Student: The target is a DUF2017 domain-containing protein from Actinokineospora: MNEHPRGVARRLVAVTRGGAMDPRGPEGALDVLSGPDHRDRLSAVLRELVEATAGMMLCRADSADAEKAFVLDLRDEEGNPVVVDELDPPVRALVRALLAELNGRPEDTGFQLELALLDDPRFDPVDVLVLALLWTVGSIEWCEEHDAPTPGWLV

The starting binder is this nanobody: QVQLVESGGGSVQAGGSLRLSCAASGYTSNIYITAWFRQAPGKGDERVAVIRPVIGDTNYADSVKGRFTISQDNAKNTVYLQMNSLKPEDTALYYCASGNYNPRSLGLTNWGQGTQVTVSS

Tutor: All structures and changes in binding here are computed predictions, with no measurement to confirm them.

Student: What happens with G56L in the binder's CDR2?

Tutor: G56 has no lasting contact with the target. The swap is expected to enhance affinity, and this design becomes the parent, on which further swaps are made. Leucine rests against target V15, probably covering nonpolar surface that glycine cannot reach.

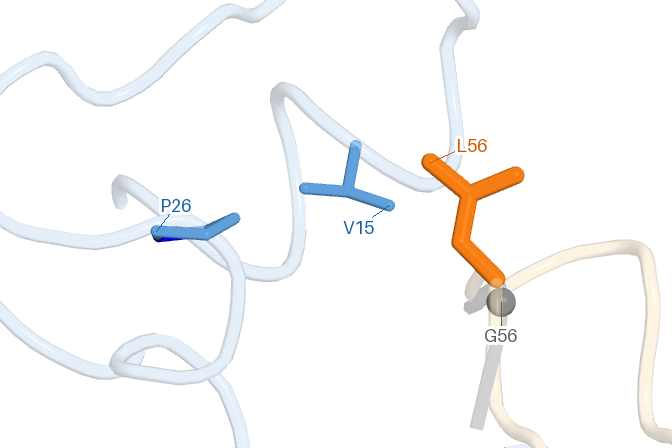
G56L beside target V15 and P26, with the old side chain gray, the new one orange and target residues blue. In every panel, a dashed line is a polar contact in that particular model; the discussion ignores those that don't recur across predictions.

Student: And Y27F, in CDR1?

Tutor: Y27 lies against target E77. The variant ranks about level, so the parent stays. F27 keeps no steady contact, while binder P103 gains one with target D76. The tyrosine hydroxyl seems dispensable.

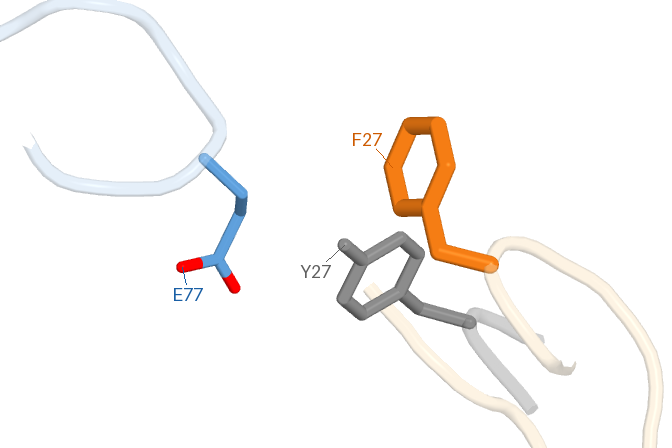
Y27F with target E77.

Student: What about R104L, in CDR3?

Tutor: R104 forms a salt bridge with target D76, touches V82 and shares a backbone hydrogen bond with D88. Leucine ranks higher and is carried forward. It packs against target L74 and V82, and the pose shifts: binder P103 gains a backbone hydrogen bond to target W135, binder L106 loses one to target D88, and binder Y32 leaves target D127. Nonpolar packing may suit this patch better than a charge pair, though the shift could also contribute.

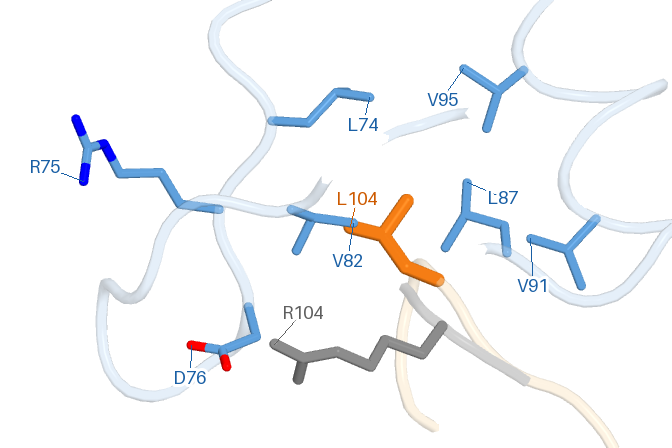
R104L among target L74, D76, V82 and L87.

Student: How does I33K fare in CDR1?

Tutor: I33 only grazes target D127. Predicted affinity is essentially unchanged, and the swap is not kept. Lysine makes a salt bridge with D127, but the cost of stripping water from both charges may cancel the benefit.

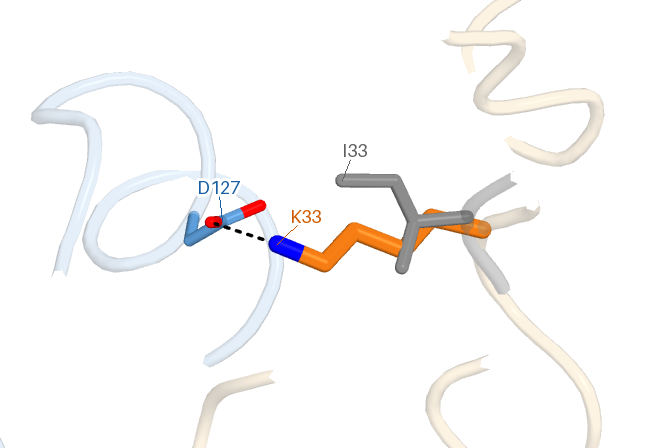
I33K with target D127.

Student: Back in CDR2, what does D57Y do?

Tutor: In this parent, D57 just brushes target V126. Tyrosine is disfavored by the calculation, so aspartate stays. The ring reaches target L30, L33 and V126, and those added contacts do not explain the decline.

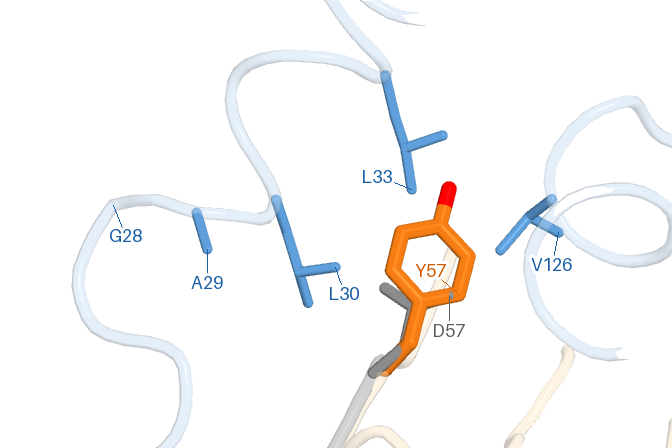
D57Y near target L30, L33 and V126.

Student: And R52F, in the same loop?

Tutor: R52 makes salt bridges with target D124 and D127 and leans on V126. The variant is far less likely to bind, by the model, and is dropped. It cannot be placed reliably on the target. A likely reason is that phenylalanine offers the two carboxylates no partner.

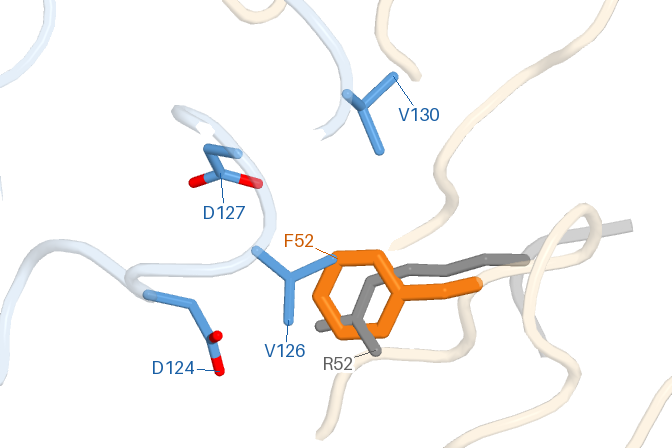
R52F with target D124, V126 and D127.

Student: What about R52K?

Tutor: This replaces the same arginine, paired with target D124 and D127, with another positive residue. It ranks far lower than the parent, and no dependable pose emerges. Charge alone appears insufficient: arginine's longer reach and broad guanidinium group may be needed to engage both aspartates.

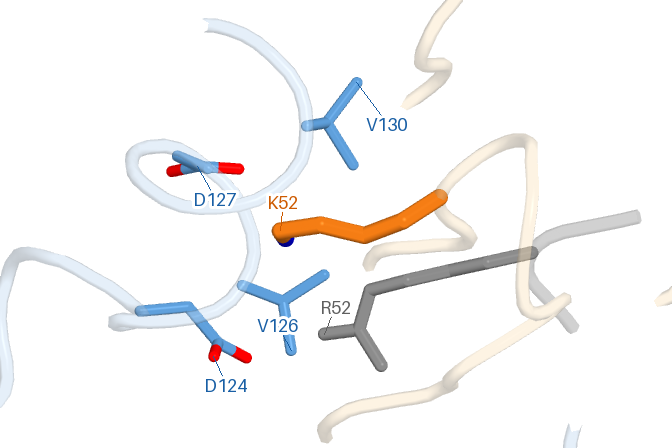
R52K with target D124, V126 and D127.

Student: How does the step with I55M, also in CDR2, turn out?

Tutor: I55 sits against target L30 and V130. Methionine is expected to reduce affinity sharply and is set aside. It keeps L30 but trades V130 for target L133. Both side chains are hydrophobic, so isoleucine's compact, branched shape probably matters.

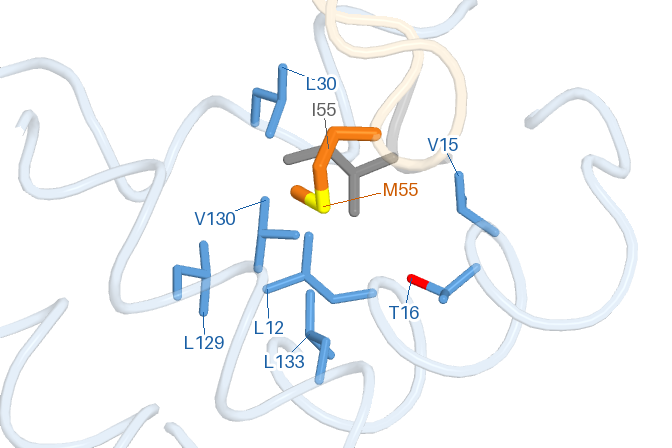
I55M among target L30, V130 and L133.

Student: And I55H?

Tutor: The starting point is again isoleucine on target L30 and V130. Histidine is strongly disfavored by the calculation, so I55 remains. The pose is too uncertain to assign contacts, but a flat, polar ring plausibly fits this aliphatic surface poorly.

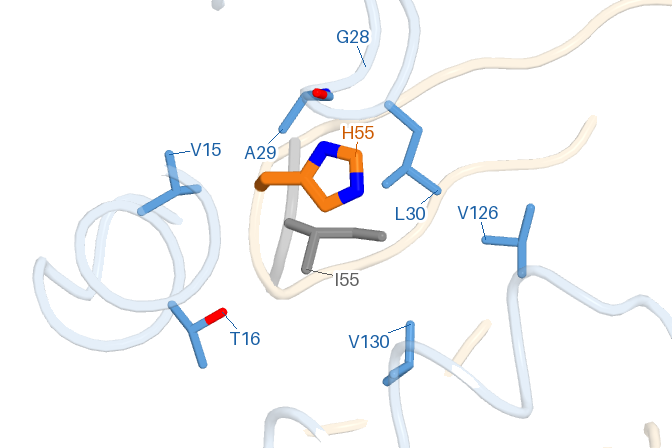
I55H laid onto the parent's pose, near target L30, V126 and V130.

Student: What does L56F do?

Tutor: The parent's L56 touches target V15. The two designs rank about the same, and leucine stays. Phenylalanine contacts target V15 and M21, while binder N102 gains a hydrogen bond to target E77. A hydrophobic side chain seems useful here, with no evident reward for bulk beyond leucine.

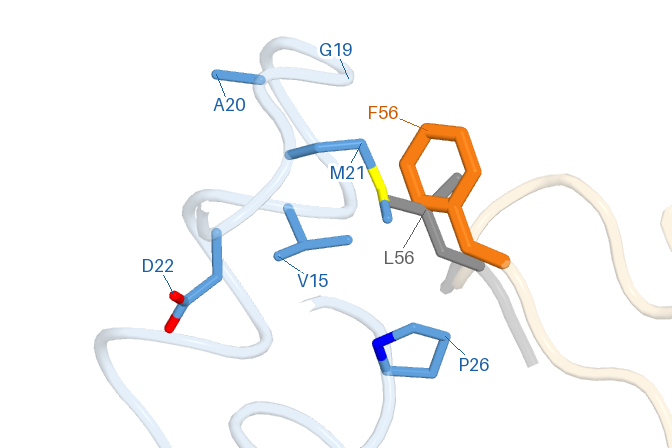
L56F beside target V15, M21 and D22.

Student: What about L106I, in CDR3?

Tutor: L106 nestles among target P90, V91, F123, D127, V128 and L131. Isoleucine is favored by the calculation and joins the parent. It keeps those neighbors except V128. Elsewhere, binder Y32 regains target D127, and binder N102 hydrogen-bonds to target E77. Branching nearer the backbone may seat the loop better, though the contacts leave the cause open: that E77 bond also appears with L56F, without a gain.

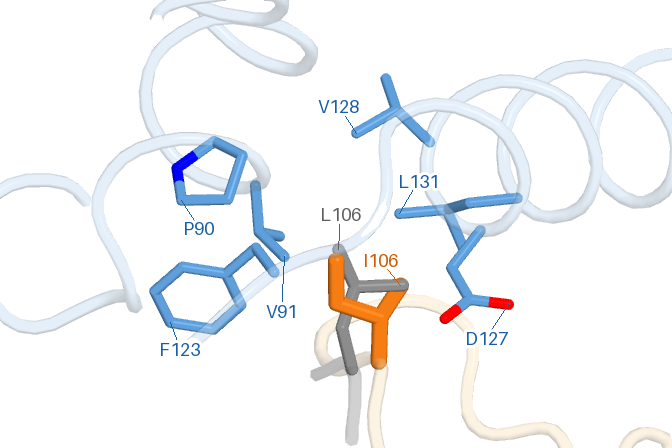
L106I among target P90, V91, F123, D127, V128 and L131.

Student: How does R52Y fare on this parent?

Tutor: R52 still bridges target D124 and D127 and touches V126. Tyrosine ranks far lower and is discarded. It lies against target V126, D127 and V130 and hydrogen-bonds to D127, but both salt bridges are gone. Taken with phenylalanine and lysine, this suggests the site needs arginine's charge and geometry together.

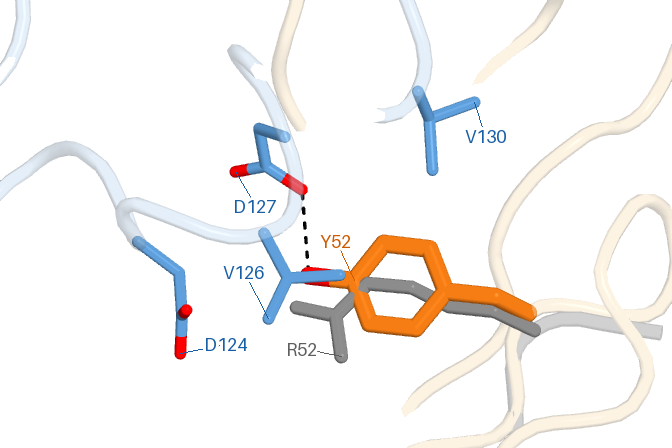
R52Y with target D124, V126, D127 and V130.

Student: And P103I, in CDR3?

Tutor: The backbone of P103 hydrogen-bonds to target W135. The swap is expected to reduce affinity, so proline is retained. Isoleucine touches W135 without that bond, and binder N102 loses its bond to target E77. Proline's ring probably holds the loop in a shape that supports both.

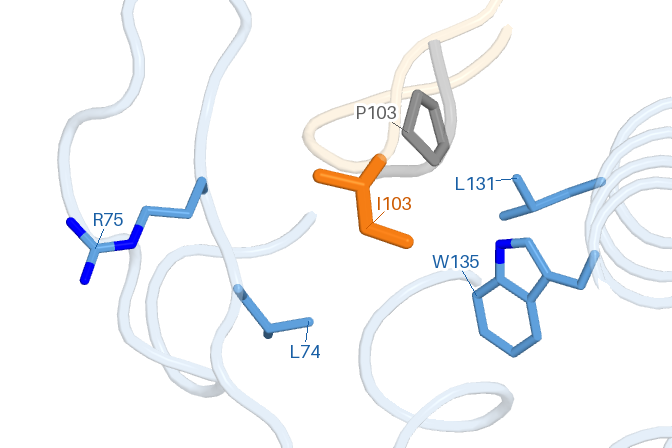
P103I near target L74, L131 and W135.

Student: What happens with Y101P, nearby?

Tutor: Y101 rests on target L134. By the model, the variant is much less likely to bind, and the parent stands. Proline hardly reaches L134, and the bond from binder N102 to target E77 disappears. Lost aromatic packing and a constrained backbone could each contribute, and this step cannot separate them.

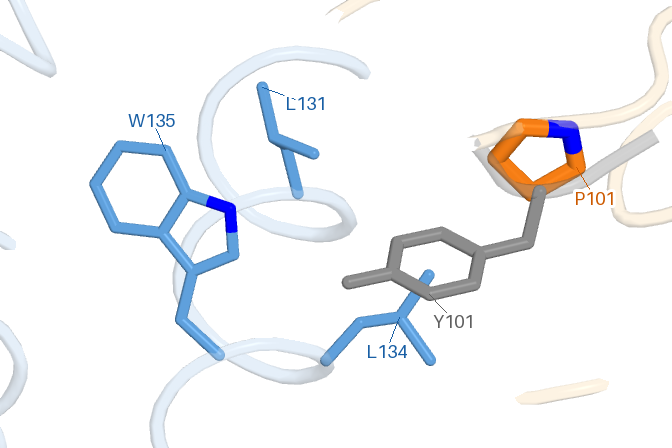
Y101P near target L131, L134 and W135.

Student: What about L104R, restoring the original residue?

Tutor: L104 contacts target L74 and V82. The reversal ranks lower, so leucine stays. The pose shifts, and arginine touches V82 while recovering its salt bridge to target D76 and backbone bond to D88. Binder P103 meets target D76 and V82, and binder I106 gains a backbone bond to target D88. However, binder I55, N102 and P103 lose their respective links to target L30, E77 and W135. Leucine apparently supports a better overall arrangement, consistent with the R104L step.

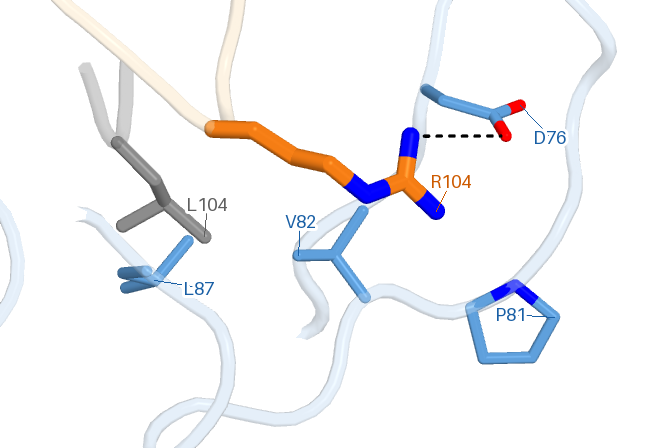
L104R with the parent laid onto the new pose, near target D76, V82 and L87.

Student: Which design comes out best overall?

Tutor: G56L+R104L+L106I ranks far higher than the start, with moderate confidence in its predicted interface. Its sequence is: QVQLVESGGGSVQAGGSLRLSCAASGYTSNIYITAWFRQAPGKGDERVAVIRPVILDTNYADSVKGRFTISQDNAKNTVYLQMNSLKPEDTALYYCASGNYNPLSIGLTNWGQGTQVTVSS

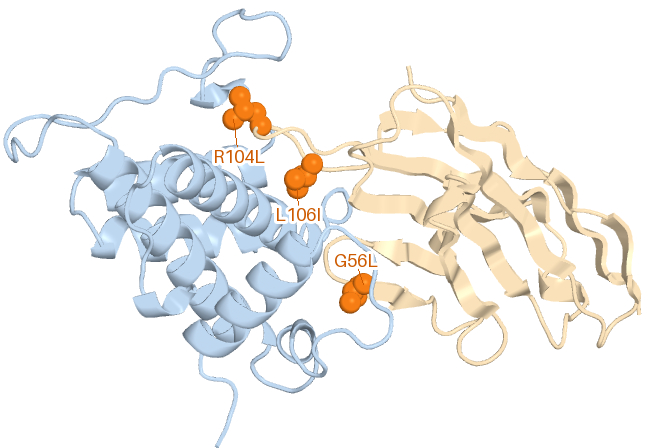
The final complex, with the target pale blue, the binder pale orange and the G56L+R104L+L106I side chains as orange spheres.

Student: So what does this target want from a binder?

Tutor: The predictions favor well-fitted hydrophobic side chains around a charged anchor, binder R52, which pairs with target D124 and D127. In CDR2, they favor isoleucine at 55 against target L30 and V130, and leucine or phenylalanine at 56 against target V15. In CDR3, they favor tyrosine at 101 on target L134, proline at 103 with its backbone bonded to target W135, leucine at 104 on target L74 and V82, and isoleucine at 106 among target P90, V91, F123 and L131.

They disfavor replacing binder R52 or I55, even with similar residues, as well as tyrosine at 57, proline at 101, isoleucine at 103 and arginine at 104. An extra salt bridge or a larger ring does not by itself improve predicted affinity.